# Mutating a nanobody at its interface with NrdI

A loop tryptophan, with a proline on one side and a leucine on the other, was the most distinctive residue of the site studied on Protein NrdI from Escherichia coli O7:K1. The binder was a 118-residue nanobody.

Target sequence: MSQLVYFSSSSENTQRFIERLGLPAVRIPLNERERIQVDEPYILIVPSYGGGGTTGAVPRQVIRFLNDEHNRALLRGVIASGNRNFGEAYGRAGDVIARKCGVPWLYRFELMGTQSDIENVRKGVTEFWQRQPQNA

Starting nanobody: EVQLVESGGGLVQPGGSLTLSCAASGSNLEYSYMAWYRQAPGKKRELVAGISSDGNTRYADSVKGRFTISRDNAKNSVYLQMNSLRAEDTAVYYCAVNPKPDGFKTHWGQGTLVTVSS

Modelled complex:
């Protein structure tokens, strides 16, 4: 069973991506007073904040979610959105999370993603959980 | 094109030790996530150990304290030291690499068989 966990800011760009993706997903609440725990391994999909640097790139709600050791232990990979106006730094939250949590940074896309991003992520996530080699 | 070559698999007795190696070519892996997965017959492939570009590691619960992942960026290589081996560690072990993402792509090796048997 594929499990996705995601965060979407008030812009809702990531929410729109998830709706188009059409896979089951759990939202990390925008409201910081709300906390969730997950019970299965998951891939995390998050927007990147900030101007392309590492400081402040990861949303606070995501930091709190991953500071829960139970949630962190179940993380298996991260997908990040960003803004290409930051050049090679776009999607930097993916890099930060991958380095800190010891998981792969699997994919990045811009804002709410193109149709190609939707197709790539749908296929990639499905294959990730089926554990088929993607590069034969 | 990234190419991965695993080595070090073989037959070993329970309680023994084995070191798996994976050498990469076609890309500098200094900034990549690297990992070992394994697949036993009839089972799904599972993560064994991963190591980030910063050296942060992650282990499956079943191997914690017995297995150690490490990397040598100068040799473009990742290693898995396996100690106190058990029958349930028998599997084909695969090296995996995720560079900075350009598409949704994991690079896999061909696998090396580890058999733990008396």
């Amino acid at each position: 069973m594929s499990q996705l966990v995601y965060f979407s800011s008030s812009s809702e760009n990531t929410q729109r991506f998830i709706e188009r993706l059409g896979l089951p997903a759990v939202r990390i609440p925008l409201n910081e007073r709300e906390r969730i725990q997950v019970d299965e391994p998951y891939i995390l999909i998050v927007p990147s904040y900030g101007g392309g640097g590492t400081t402040g790139a990861v949303p606070r709600q995501v930091i709190r979610f991953l500071n829960d050791e139970h949630n962190r232990a179940l993380l298996r990979g991260v997908i990040a959105s960003g803004n290409r106006n930051f050049g090679e730094a776009y999607g930097r939250a993916g890099d930060v999370i991958a380095r800190k949590c010891g998981v792969p940074w699997l994919y990045r896309f811009e804002l709410m993603g193109t149709q190609s991003d939707i197709e790539n992520v749908r296929k990639g996530v499905t294959e990730f959980w089926q554990r088929q080699p993607q590069n034969a | 094109e990234v190419q991965l070559v695993e080595s070090g698999g073989g037959l070993v007795q329970p309680g023994g030790s084995l070191t798996l190696s994976c050498a990469a070519s076609g890309s500098n892996l200094e900034y990549s996530y690297m990992a070992w997965y394994r697949q036993a017959p009839g089972k799904k492939r599972e993560l064994v150990a991963g190591i980030s570009s910063d050296g942060n590691t992650r282990y499956a619960d079943s191997v914690k304290g017995r297995f150690t992942i490490s990397r040598d960026n100068a040799k473009n290589s990742v290693y898995l030291q396996m100690n106190s081996l058990r029958a349930e560690d028998t599997a084909v072990y695969y090296c995996a690499v995720n560079p900075k993402p350009d598409g949704f792509k994991t690079h896999w090796g061909q696998g090396t068989l580890v058999t733990v048997s008396s």

Numbering is sequential along each chain and follows no antibody scheme. All structures and outcomes were computed predictions, and none was measured in an assay.

In the starting model, the binder's CDR3 lay along target P104 to R108, including the tryptophan, W105. Binder Y33 in CDR1 rested against target G102, V103 and P104, while CDR2 gathered around target R99.

## Step 1: P99I

Carrying P99I, the binder was predicted to attach far less firmly than the starting design. Binder P99 in CDR3 had only grazed target W105, yet the mutant could not be placed reliably. So slight a contact did not explain the loss, and the mutation was dropped.

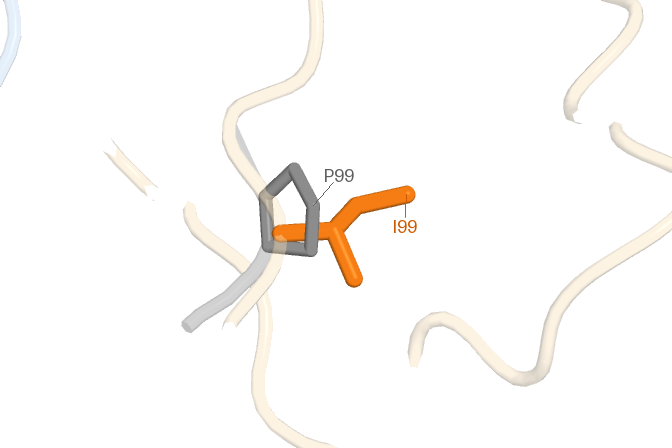
P99I with the old binder laid onto the new pose, the old side chain gray and the new one orange; target residues, otherwise blue, are too distant to be drawn. Dashes in these pictures mark polar contacts in a single prediction; the description keeps to bonds found in a majority of the models.

## Step 2: K105H

Introducing K105H greatly decreased predicted affinity. The CDR3 lysine had brushed target L106, whereas histidine made no steady contact. Binder S52 lost its hold on target R99, and binder K100 left target W105. New contacts, including a hydrogen bond from binder W108 to the target Q132 backbone, apparently did not compensate. Lysine was retained.

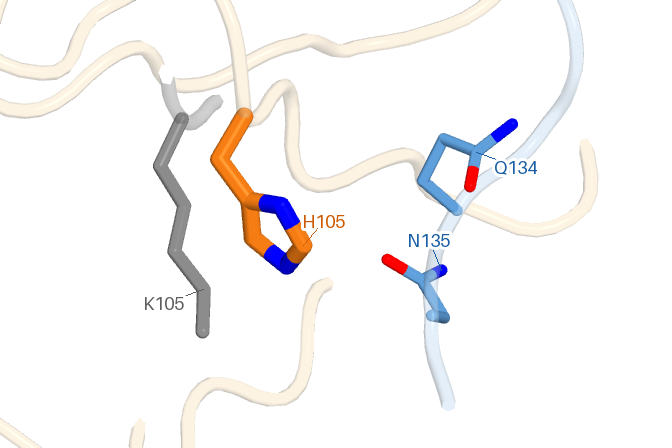
K105H, shown with target Q134 and N135.

## Step 3: Y33L + N98Y + K100Y + K105P

Versus the running best, Y33L + N98Y + K100Y + K105P was predicted to bind far worse. Binder Y33 had covered target G102 to P104, while CDR3 residues N98, K100 and K105 had touched target P104, W105 and, faintly, L106, respectively. No dependable pose emerged, and the set was discarded without any one mutation being implicated.

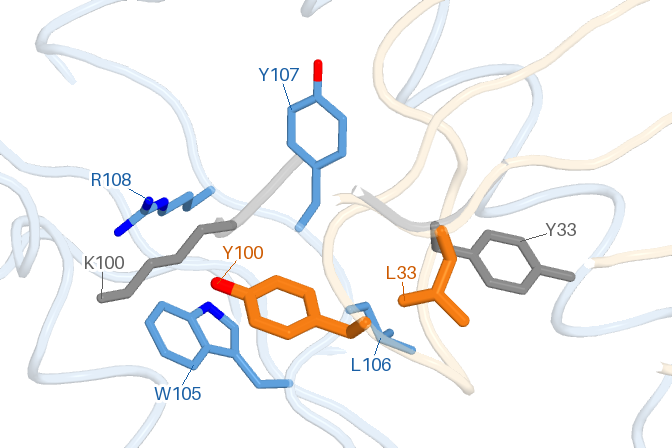
K100Y and Y33L with target W105, L106, Y107 and R108, the old binder laid onto the new pose.

## Step 4: Y33M + N56W + K100Y + H107S

With Y33M + N56W + K100Y + H107S introduced, computed affinity fell sharply. Besides again replacing binder Y33 and K100, the set removed CDR2 N56, which had hydrogen-bonded to the target R99 backbone, and CDR3 H107, which had no steady partner. The mutant's placement was uncertain, leaving the cause unresolved, and the starting design stayed.

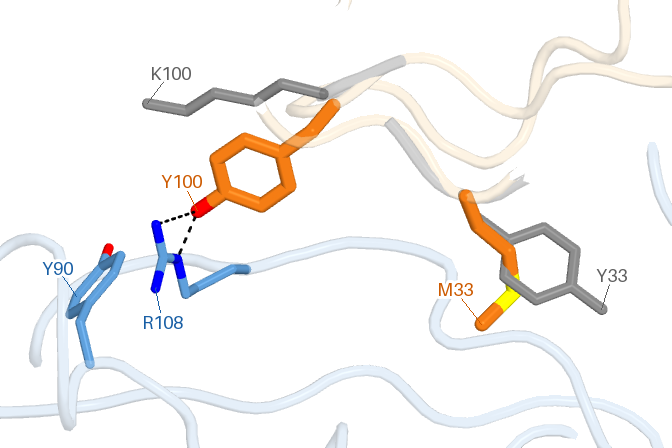
K100Y and Y33M with target Y90 and R108, the old binder laid onto the new pose.

## Step 5: H107Q

Carrying H107Q, the binder was expected to attach less firmly. Neither side chain at this CDR3 position contacted the target consistently. Elsewhere, binder Q39, G42 and K43 reached target R131, while binder K100 lost contact with target W105. The effect was therefore probably indirect, and histidine was kept.

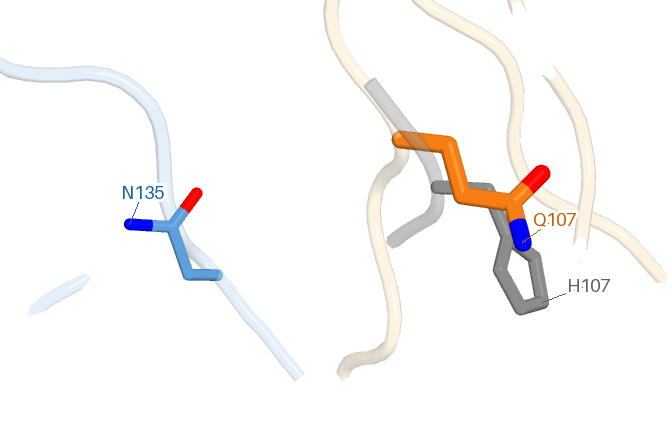
H107Q, shown with target N135.

## Step 6: P101G + D102N

Introducing P101G + D102N increased predicted affinity. In CDR3, P101 had leaned against target W105, Y107 and R108, and D102 had lacked a steady partner. Now the binder G101 backbone hydrogen-bonded to the backbones of target W105 and R108, and the binder N102 backbone to that of target W105. Binder K100 also reached target D95.

Glycine is flexible and has the amide hydrogen that proline lacks, which may have helped the two main chains pair, although neither mutation was tested alone. The double mutant became the running best.

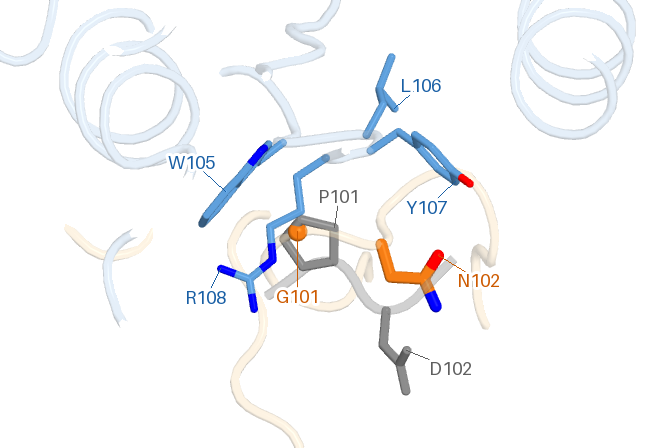
P101G + D102N, shown with target W105, L106, Y107 and R108.

## Step 7: S32I + S52Q

Versus the running best, S32I + S52Q bound far worse in the prediction. Binder S32 in CDR1 had hydrogen-bonded to the target W105 backbone, and binder S52 in CDR2 to the target R99 backbone. Isoleucine has no hydroxyl and glutamine reaches farther than serine, so either bond might have been disrupted, but no reliable pose was available to show this. Both serines were retained.

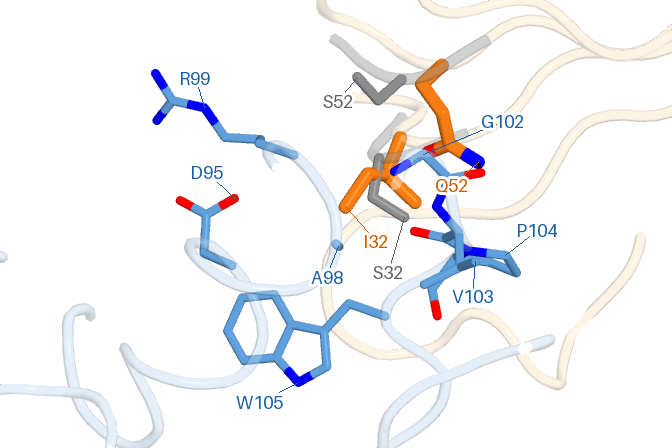
S32I + S52Q, shown with target D95, A98, R99 and G102 to W105.

## Step 8: R58Y + N102F

With R58Y + N102F introduced, modelled affinity fell steeply. Despite lying near the like-charged target R76, binder R58 in CDR2 had hydrogen-bonded to the backbones of target R72, A73, L75 and C101. Binder N102 had paired with the target W105 backbone. Tyrosine probably could not reproduce arginine's spread of hydrogen bonds, but the pose was uncertain and the two effects were inseparable. Neither mutation was kept.

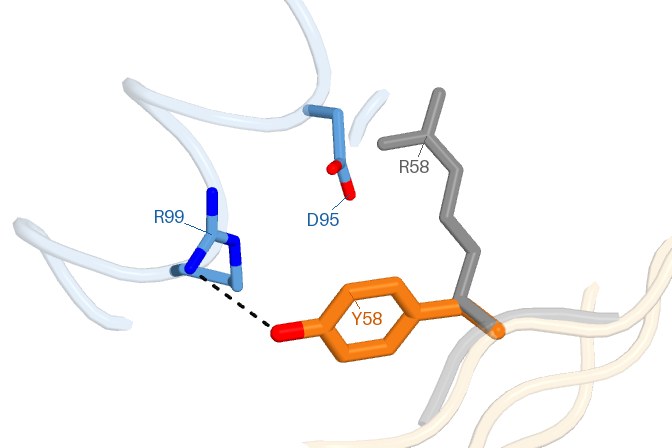
R58Y with target D95 and R99, the old binder laid onto the new pose.

## Step 9: S32W + G103I

Carrying S32W + G103I, the binder was predicted to attach with about equal firmness. Binder W32 lost the serine's bond to target W105 and found no steady replacement. In CDR3, G103 had paired with the backbones of target W105 and L106; isoleucine kept the latter bond and added nonpolar contact with that leucine. Gains and losses here and elsewhere may have cancelled, and the running best was unchanged.

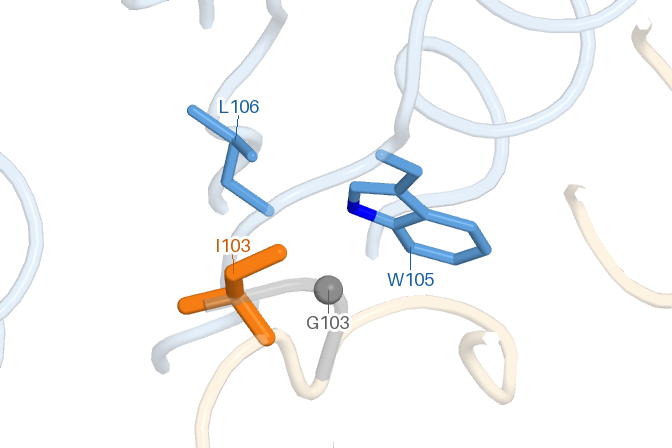
G103I, shown with target W105 and L106.

## Step 10: G103M

Introducing G103M greatly decreased computed affinity. Glycine's backbone bonds to target W105 and L106 gave way to a complex with no trustworthy pose. Because isoleucine had been tolerated here alongside S32W, bulk alone did not explain the result. Glycine stayed.

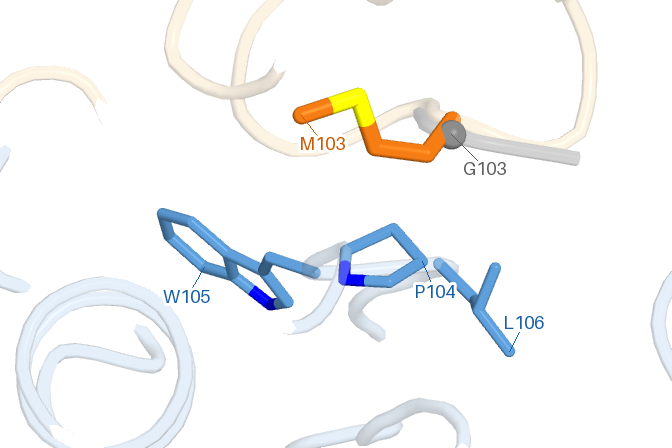
G103M, shown with target P104, W105 and L106.

## Step 11: K100P

Versus the running best, K100P was predicted to bind better. The CDR3 lysine had touched target W105 and formed a salt bridge with target D95; proline kept only the tryptophan contact. Binder Y33 gained a hydrogen bond to the target G102 backbone, binder L47 a backbone bond to target R131, and binder R58 a contact with target V103. Proline's ring suits an aromatic neighbour and may have steadied the loop. K100P was carried forward.

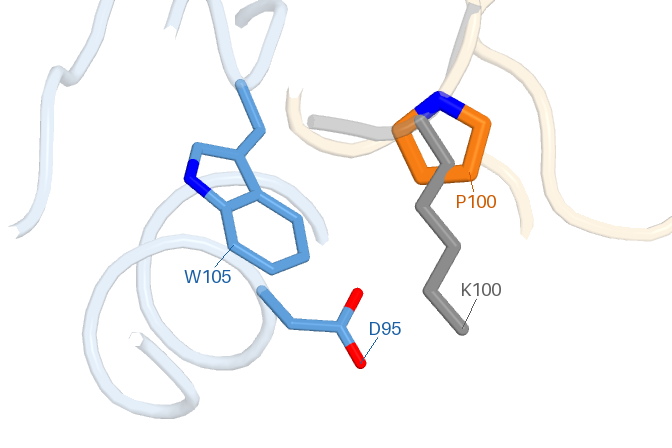
K100P, shown with target D95 and W105.

## Step 12: N56Q

With N56Q introduced, predicted affinity held roughly steady. The longer CDR2 amide still lay against target K100 but lost the hydrogen bond to the target R99 backbone, suggesting that this bond contributed little. Asparagine remained in the running best.

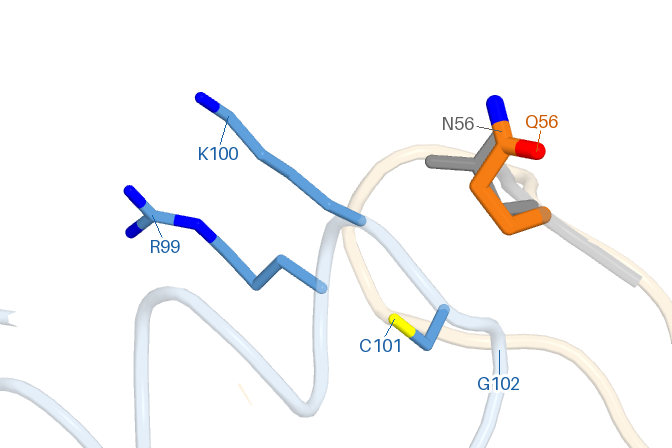
N56Q, shown with target R99, K100, C101 and G102.

## Step 13: G101P + N102D

Carrying G101P + N102D, the binder was expected to attach less firmly. This reversal of step 6 traded the backbone bonds from binder G101 to target W105 and R108 for proline contacts with both and a backbone bond to target Y107. Binder residue 102 only skimmed the target in either form, and binder Y33 lost target G102. The result again suggested that the glycine's backbone pairing mattered, and the reversal was dropped.

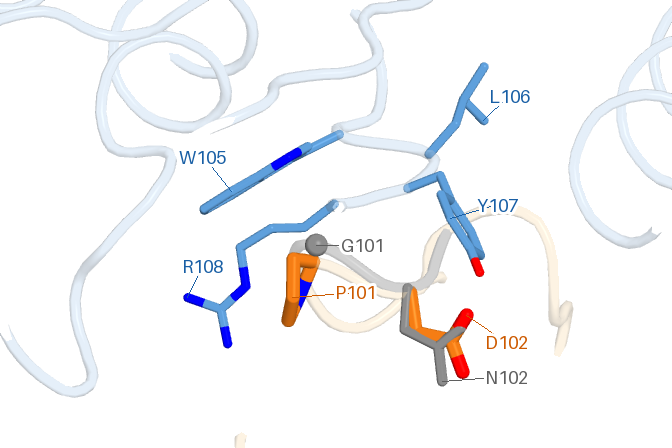
G101P + N102D, shown with target W105, L106, Y107 and R108.

## Step 14: N28S + D54A + N98L + P99R

Introducing N28S + D54A + N98L + P99R slightly increased predicted affinity. CDR1 position 28 had no steady contact before or after. In CDR2, A54 still touched target R99 but lacked the aspartate's salt bridge. In CDR3, L98 offered target P104 a nonpolar partner in place of asparagine, and binder R99, like the proline, only grazed target W105. The small gain could not be assigned to any one mutation, and all four were kept.

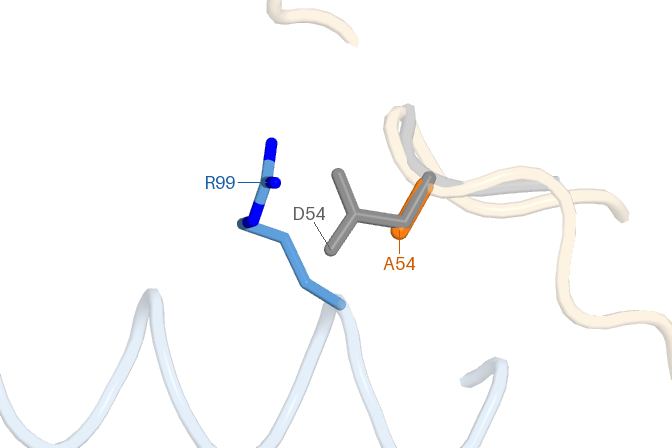
D54A, shown with target R99.

## Combined mutations: N28S + D54A + N98L + P99R + K100P + P101G + D102N

The step 14 design was the best overall and was predicted to bind far better than the start, with a confidently modelled interface.

Final nanobody: EVQLVESGGGLVQPGGSLTLSCAASGSSLEYSYMAWYRQAPGKKRELVAGISSAGNTRYADSVKGRFTISRDNAKNSVYLQMNSLRAEDTAVYYCAVLRPGNGFKTHWGQGTLVTVSS

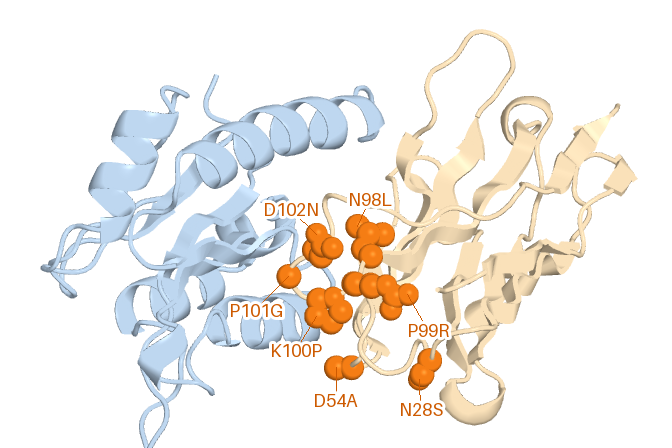
The final complex, with the target pale blue, the binder pale orange and side chains that differ from the start as orange spheres.

## What the predictions favored

The predictions favored a CDR3 that paired its backbone with target W105, L106 and R108, using glycine at binder positions 101 and 103, with binder P100 against the tryptophan. The large aromatic binder F104 met a mostly hydrophobic patch of target I79, L106, Y107, V121, G124 and V125, although it was never varied.

Outside CDR3, the best model kept aromatic binder Y33 over target G102 to P104, small hydroxyl-bearing binder S52 and S53 at target R99, and binder R58 donating hydrogen bonds to the target backbone. Replacements of binder Y33, S52 or R58 fared poorly, though only ever in combination. Salt bridges to target D95 and R99 appeared dispensable.

The predictions disfavored restoring binder P101 with D102, as well as the single mutations P99I, G103M, K105H and H107Q. Several of these changed residues that hardly met the target, so sparse contact did not make a CDR3 position safe to mutate.